# Nanobody mutations against an ABC transporter ATP-binding protein

The target, an ABC transporter ATP-binding protein: MPTSFLEIVELPDGRIELRRAEDEGSLVTLDFSEDAKAFLQGQHVEVAKAMLSVGVQMAGRLVEGELEKEEGPRVLH

The starting nanobody, numbered sequentially along its chain: EVQLQASGGGLVQAGGSLRLSCAASRSILDLLWVGWYRQAPGKQRELVASIDFFGITYYPDSVKGRFAISRDNAENTVYLQMNSLKPEDTAVYYCNTLDSDFRKFWGQGTQVTVSS

The predicted pose of the binder on its target:
């Protein structure tokens, strides 16, 4: 019987948080700068959802305590 | 800790269909990600389908268009619908999850055998 769920919320300070609804336990927090939010014209929540989905898919593919090796060049920032 | 039980495997002729089930011991609504893997004898384990908590799915080219993953939140079960099965789909199929504490758990496998 499901009694809990994950949710994405925008906090009063503007951060976007992935959390468990029932105990508000934080899993991931994203903090967009004011310039980024202005550029995105209020769409930063949808951008955050896309970012989180990509991250979750990558994390789900991790093999037991070791990161999957990348083949080819990595772009660093 | 999440316990997973995979079922629904069996013997089927090429071109046939099977639906695999992965039943979880607790709510799947707080799992970040669920995936189906397969492993044939002498081969490496490979991911064949996944679904995240957003409902977004992934399939490699080898099964895309033939396999479909879905969730039944009321039954705490994730399904893998396998259509147009080929002999090369013969393998032990496993389900795996990433829970909300970022821990990975594996289920026991279920054998799928596709005869020509």
């Amino acid at each position: 019987m499901p009694t809990s769920f994950l949710e994405i919320v925008e906090l009063p300070d503007g951060r976007i948080e992935l959390r468990r609804a029932e105990d508000e336990g934080s899993l991931v927090t994203l903090d967009f700068s004011e310039d980024a939010k202005a550029f995105l014209q209020g769409q930063h929540v949808e951008v955050a959802k896309a970012m989180l989905s990509v991250g979750v898919q990558m994390a789900g593919r991790l093999v037991e305590g070791e990161l999957e090796k990348e083949e080819g060049p990595r772009v660093l920032h | 800790e999440v316990q997973l039980q995979a079922s629904g495997g069996g013997l089927v002729q090429a071109g046939g269909s099977l639906r695999l089930s992965c039943a979880a011991s607790r709510s799947i609504l707080d799992l970040l990600w669920v995936g189906w893997y397969r492993q044939a004898p002498g081969k490496q384990r490979e991911l064949v389908a996944s679904i995240d908590f957003f409902g977004i799915t992934y399939y490699p080219d080898s099964v895309k268009g033939r396999f479909a993953i879905s969730r039944d939140n009321a039954e705490n079960t994730v399904y893998l619908q396998m259509n147009s099965l080929k002999p090369e789909d013969t393998a032990v199929y496993y389900c795996n999850t990433l829970d909300s504490d970022f821990r990975k758990f594996w289920g026991q496998g279920t054998q799928v055998t596709v005869s020509s």

All structures and effects described here come from prediction rather than measurement.

## The CDR loops and the target's strands

Step 1 made D30S and F53L in the binder. D30, in CDR1, had hydrogen-bonded to target S4, and F53, in CDR2, had packed against target strand residues L6 and L18. Predicted binding was stronger, and this became the working design. S30 rested on target T3, while L53 kept both leucine contacts and added target V56. A flexible leucine may have fitted this hydrophobic patch better than a flat ring, though either mutation could have been responsible.

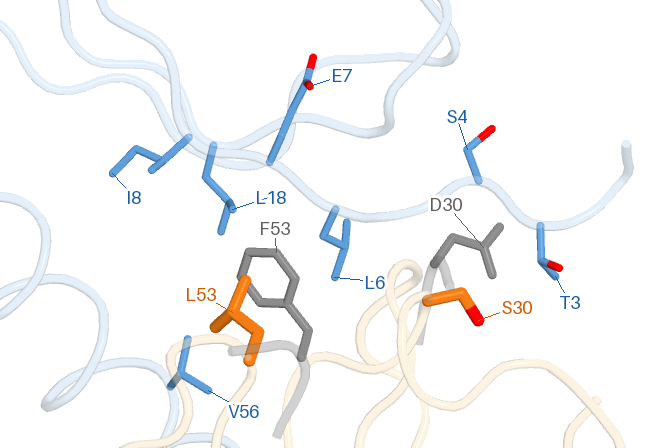
F53L and D30S near target T3, S4, L6, L18 and V56, with old side chains gray, new ones orange and target residues blue. Only one of the repeated predictions is pictured each time, with dashes for its possible hydrogen bonds; a bond that most other predictions lack is treated as absent in the text.

Step 2 combined D52Y in CDR2 with L98I, S100G and F102G in CDR3. D52 had hydrogen-bonded to target S53, and L98 had packed on target A59 and G60. S100 had touched target L6 and hydrogen-bonded to target R20, while F102 had grazed target L27. The calculation strongly disfavored the set. No reliable placement emerged, perhaps because polar contacts were removed while two glycines loosened CDR3.

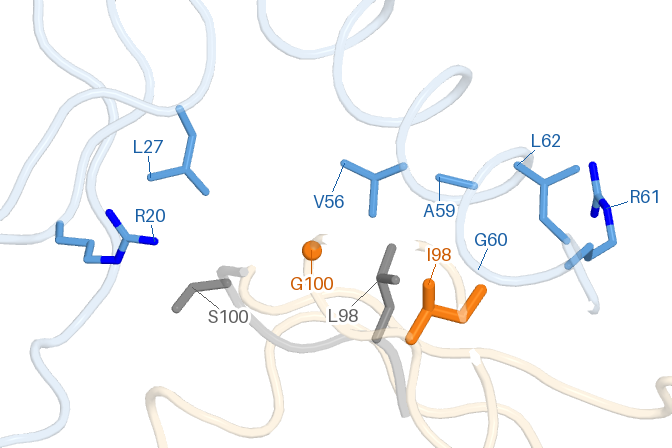
S100G and L98I, laid onto the earlier pose, near target R20, L27, A59 and G60.

Step 3 introduced L32I and Y58N. Binder L32 had packed against target L6 and V56, whereas Y58 had only brushed target Q57 and R61. The modelled interaction got weaker, and the binding position became uncertain. Isoleucine branches closer to the backbone than leucine and may have fitted poorly, but its effect was not separated from that of Y58N.

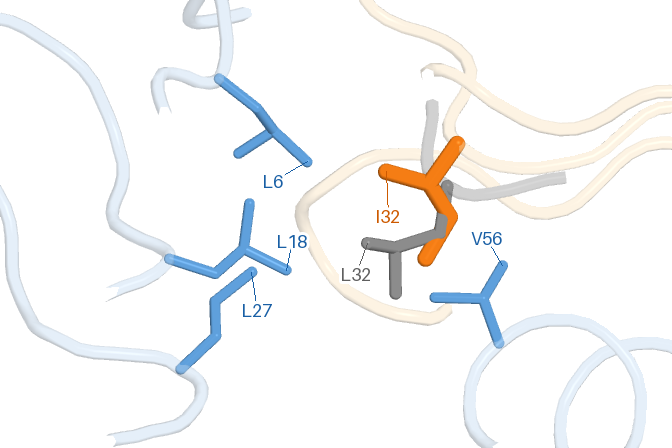
L32I among target L6, L18, L27 and V56.

Step 4 made only S27M, at a CDR1 serine that had lightly touched target F5. The result was a large predicted loss, with no dependable model of the complex. So faint a contact did not explain this; the longer side chain may have disturbed the loop's shape.

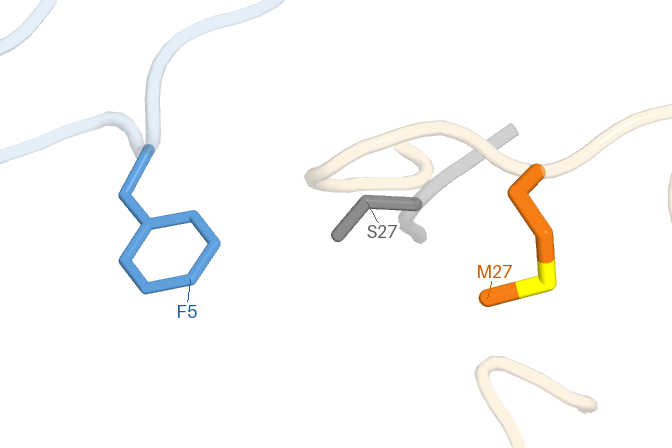
S27M, laid onto the earlier pose, beside target F5.

## The surface around target R20 and R61

Step 5 paired T57Q with S100F. Binder T57 had skimmed target Q57, and S100 had touched target L6 and hydrogen-bonded to target R20 through both backbone and side chain. Predicted binding was much weaker, and the nanobody could not be placed with confidence. Phenylalanine had no hydroxyl to offer the arginine and may have crowded it.

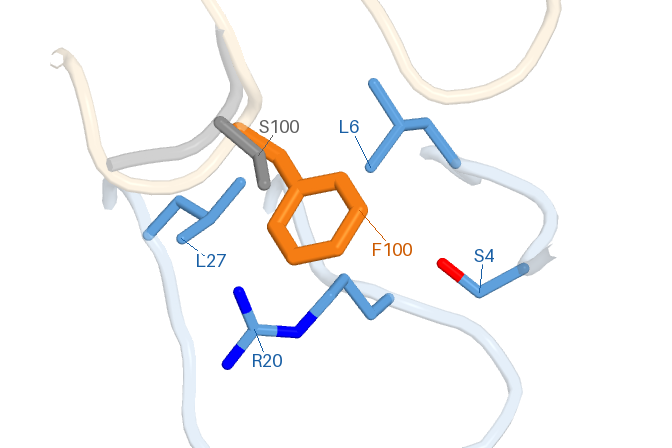
S100F near target S4, L6, R20 and L27.

Step 6 made Y58D and S100D, replacing the tyrosine that brushed target Q57 and R61 and the serine that bonded to target R20. The pair was favored by the calculation and entered the working design. D58 formed a salt bridge with target R61. D100 formed another with target R20, keeping the backbone hydrogen bond and the L6 contact, and binder D52 gained a hydrogen bond to target Q57. Matching each arginine with a negative charge probably helped, although the two contributions were not separated.

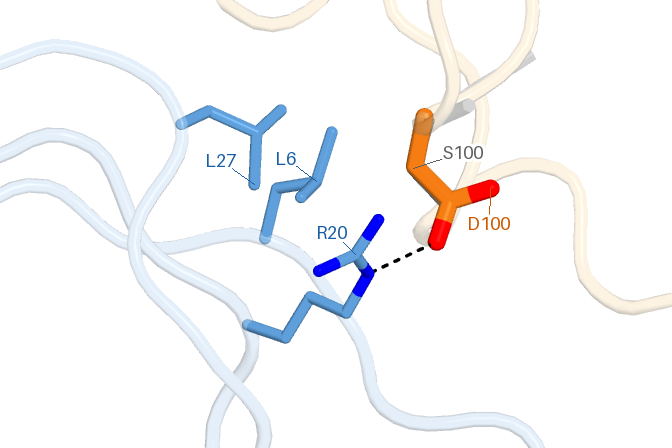
S100D beside target R20, L6 and L27.

## Contacts along the target's helix and flanking loops

Step 7 combined R26K, L29M, W33P and L98R. Binder R26 had grazed target T3, while L29 had packed on target F5 and shared a backbone hydrogen bond with target L6. On the target helix, W33 had covered V56, Q57 and G60, and L98 had met A59 and G60. A large predicted loss followed, leaving no trustworthy arrangement. Proline may have distorted the binder's backbone, and arginine seemed ill suited to a small nonpolar patch.

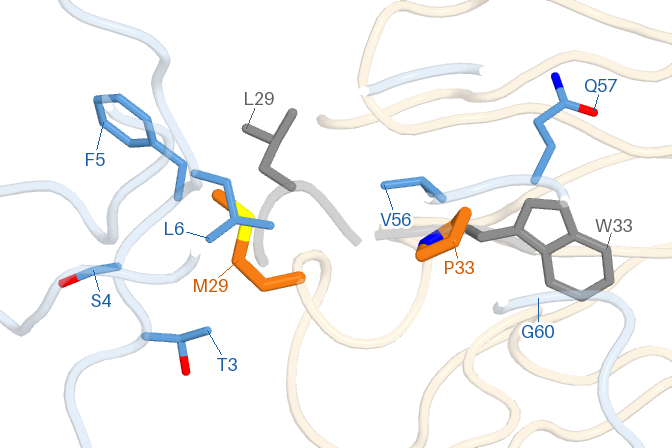
W33P and L29M, laid onto the earlier pose, near target F5, L6, V56, Q57 and G60.

Step 8 made D52L and K104H. Binder D52 had hydrogen-bonded to target S53 and Q57, and K104 had bonded to the backbone of target G60 and L62 while leaning on L62. The modelled interaction got much weaker, and its geometry was unresolved. Leucine could not replace the aspartate's hydrogen bonds, and histidine probably lacked lysine's reach.

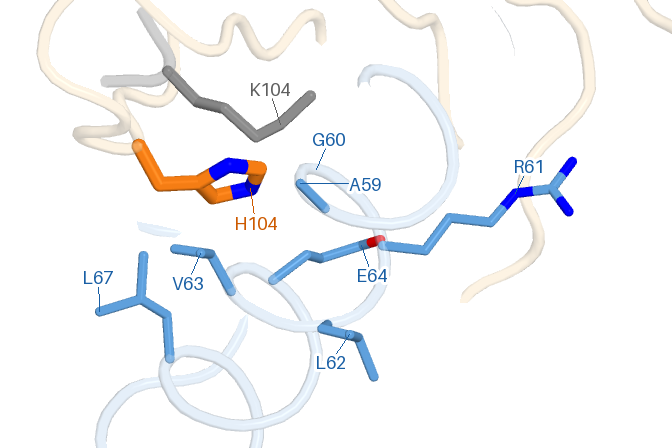
K104H near target G60, R61, L62 and V63.

Step 9 tested T57S, where the binder's threonine had no consistent target contact. Predicted binding was essentially unchanged, and the working design kept threonine. S57 just reached target Q57, while binder D52 lost its hydrogen bond to that residue. Neither the methyl group nor that one bond appeared decisive.

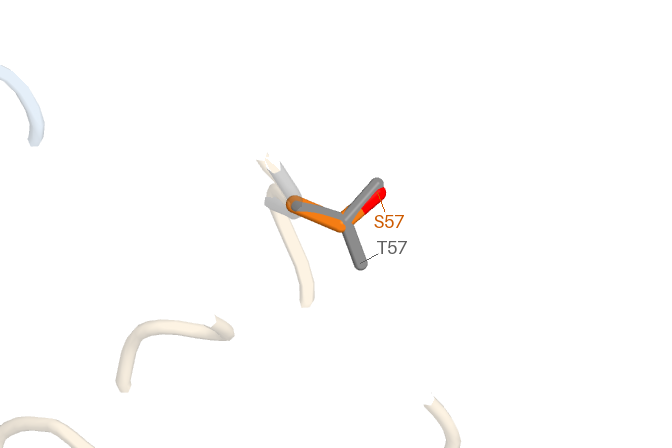
T57S, with no target residue close enough to be drawn.

Step 10 introduced S27G and D58G. Binder S27 had no lasting target contact in this model, whereas D58 had formed the salt bridge with target R61. The calculation strongly disfavored the pair and gave no clear binding position. Removing the charge was a plausible cause, as was added flexibility from two glycines.

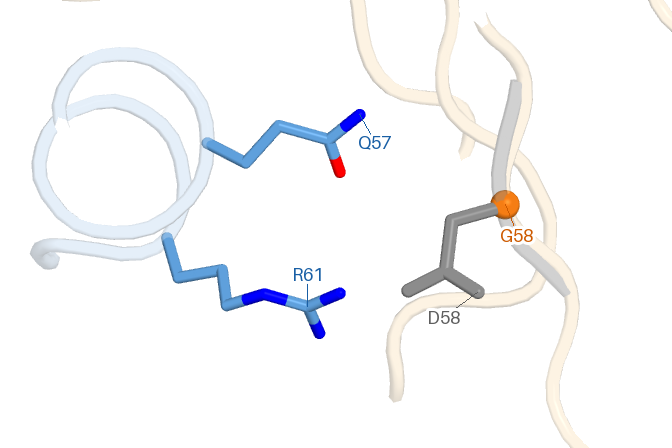
D58G, laid onto the earlier pose, near target Q57 and R61.

## The hydrophobic patch around target L27

Step 11 combined L29Y, L32E, D52P and F105L. Binder L29 had contacted target F5 and the L6 backbone, and L32 had nestled among target L6, L27 and V56. D52 had bonded to target S53 and Q57, while F105 had no regular contact. Predicted binding was far weaker, without a credible placement. A charge among hydrophobic side chains and a proline in place of a hydrogen-bonding residue were both likely liabilities.

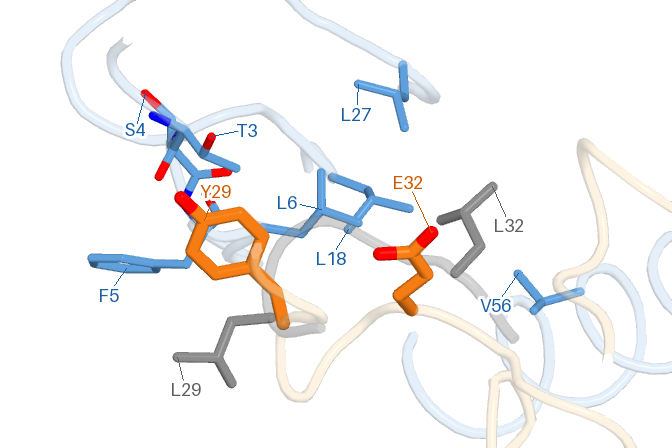
L29Y and L32E, laid onto the earlier pose, near target F5, L6, L27 and V56.

Step 12 made F102W alone, at a CDR3 residue that had packed on target L27. This brought a predicted gain and was carried into the working design. W102 touched both L27 and V28 of the target, suggesting that the larger ring covered more of the hydrophobic strand. Elsewhere, binder S30 picked up target S4, and D100 lost contact with target L6.

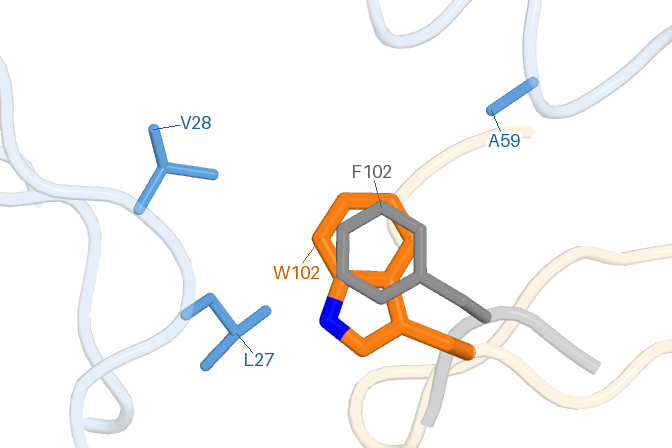
F102W near target L27, V28 and A59.

Step 13 paired L32Y with S50T. Binder L32 had packed against target L6, L27 and V56, and S50 had hydrogen-bonded to target Q57. The modelled interaction weakened sharply, and no settled complex was found. Tyrosine may have been too bulky for a site that suited leucine, or threonine's extra methyl may have displaced the hydrogen bond.

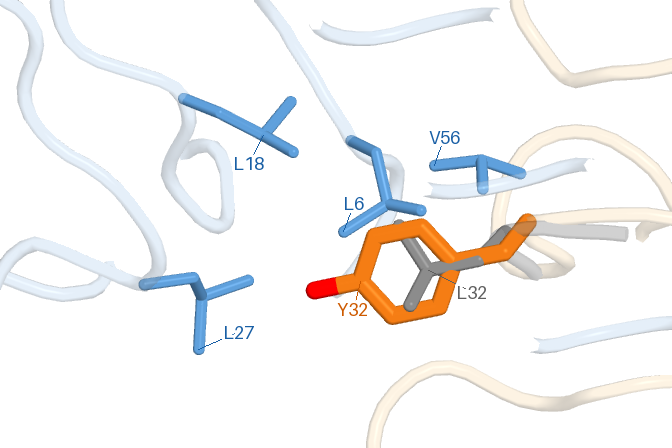
L32Y among target L6, L18, L27 and V56.

## CDR side chains across the helix and strands

Step 14 made S30R, W33F, T57Q and N96G. Binder S30 had rested on target S4, and W33 had covered target V56, Q57 and G60, hydrogen-bonding to Q57. T57 and N96 had grazed target Q57 and G60, respectively. The predicted loss was large. R30 met target F5, F33 kept the packing without the hydrogen bond, and neither new residue at 57 or 96 held a contact. Binder L29 and L32 lost their contacts with target L6, and S50 lost its bond to target Q57, suggesting a broad loosening.

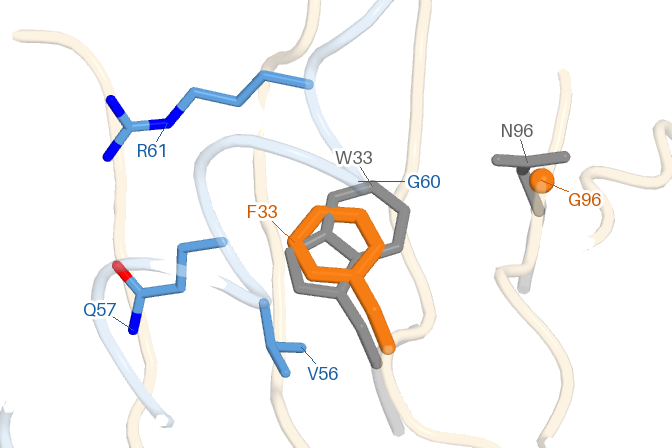
W33F and N96G near target V56, Q57, G60 and R61.

Step 15 introduced D100Q and K104I. In this model, binder D100 had packed on target R20 and bonded to it through the backbone, while K104 had bonded to the backbone of target G60. Predicted binding was weaker. Q100 nevertheless touched target T3, L6 and R20, hydrogen-bonding to R20 and the S4 backbone, and I104 packed on target V63. Binder R26 and S27 gained contacts with target T3 and F5, respectively, as S30 left target S4. The added contacts apparently could not compensate for removing two well-placed charges.

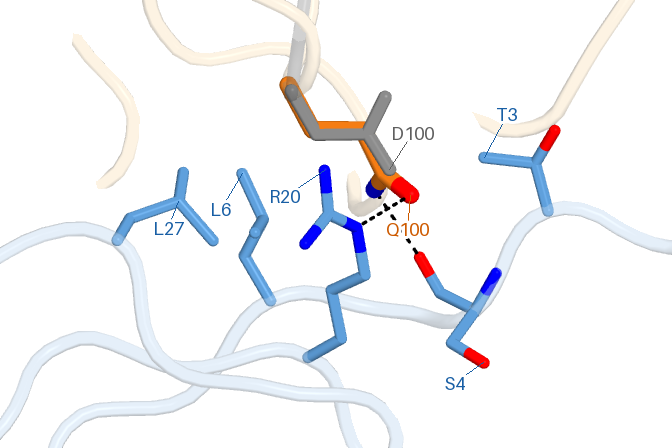
D100Q near target T3, S4, L6 and R20.

Step 16 combined L29R, W33V, F54I and G55D. Binder L29 had contacted target F5 and the L6 backbone, and W33 had covered target V56, Q57 and G60, with a hydrogen bond to Q57. F54 had packed on target I8, K49, L52 and S53, while G55 had no persistent contact. The calculation favored the set, which became the working design. R29 preserved leucine's contacts, V33 only brushed the helix, I54 kept just target K49, and D55 stayed clear. Binder Y37 gained a hydrogen bond to the target G60 backbone, I56 packed on target S53, and D100 regained target L6. Meanwhile, S30 left target S4, and L53 left target L18 and V56. Smaller side chains may have let the binder settle differently, but the contacts did not clearly explain the gain.

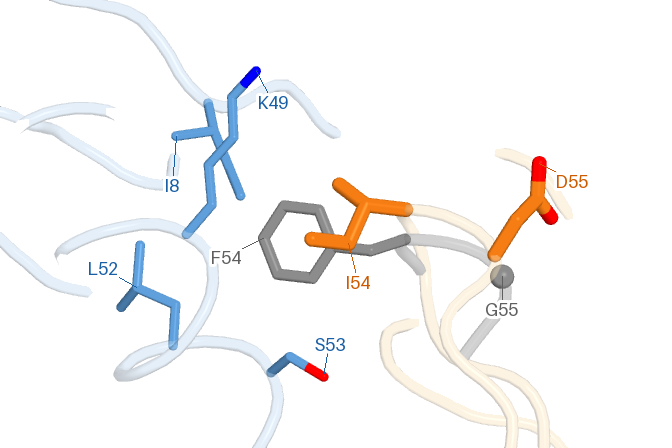
F54I and G55D near target I8, K49, L52 and S53.

## What this target wants from a binder

The best design carried L29R, D30S, W33V, F53L, F54I, G55D, Y58D, S100D and F102W. Its predicted binding was far stronger than that of the starting nanobody, with moderate confidence in the modelled interface.

Its sequence: EVQLQASGGGLVQAGGSLRLSCAASRSIRSLLVVGWYRQAPGKQRELVASIDLIDITDYPDSVKGRFAISRDNAENTVYLQMNSLKPEDTAVYYCNTLDDDWRKFWGQGTQVTVSS

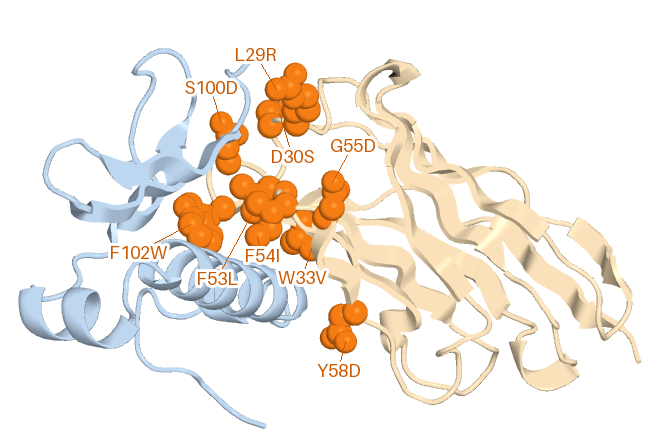
The final complex, with the target pale blue, the binder pale orange and side chains that differ from the start as orange spheres.

The predictions favored acidic residues opposite the target's arginines: binder D58 at R61, and D100 and D101 at R20. They also favored hydrophobic packing, with binder L32 against target L6, L27 and V56, and L98 against target A59 and G60. Tryptophan at binder position 102, covering target L27 and V28, was the only gain traced to a single mutation.

Along the target helix, the favored designs kept small polar groups, binder S50 and D52, facing target Q57 and S53, and a long lysine at 104 reaching the target backbone near G60. Binder position 29 held the target L6 backbone with either leucine or arginine, and positions 33, 53 and 54 did not require aromatic rings.

The predictions argued against methionine at binder position 27. They also disfavored every variant that replaced L32, D52, L98 or K104, or introduced glycine or proline, although those mutations always came with others and their individual costs remained uncertain.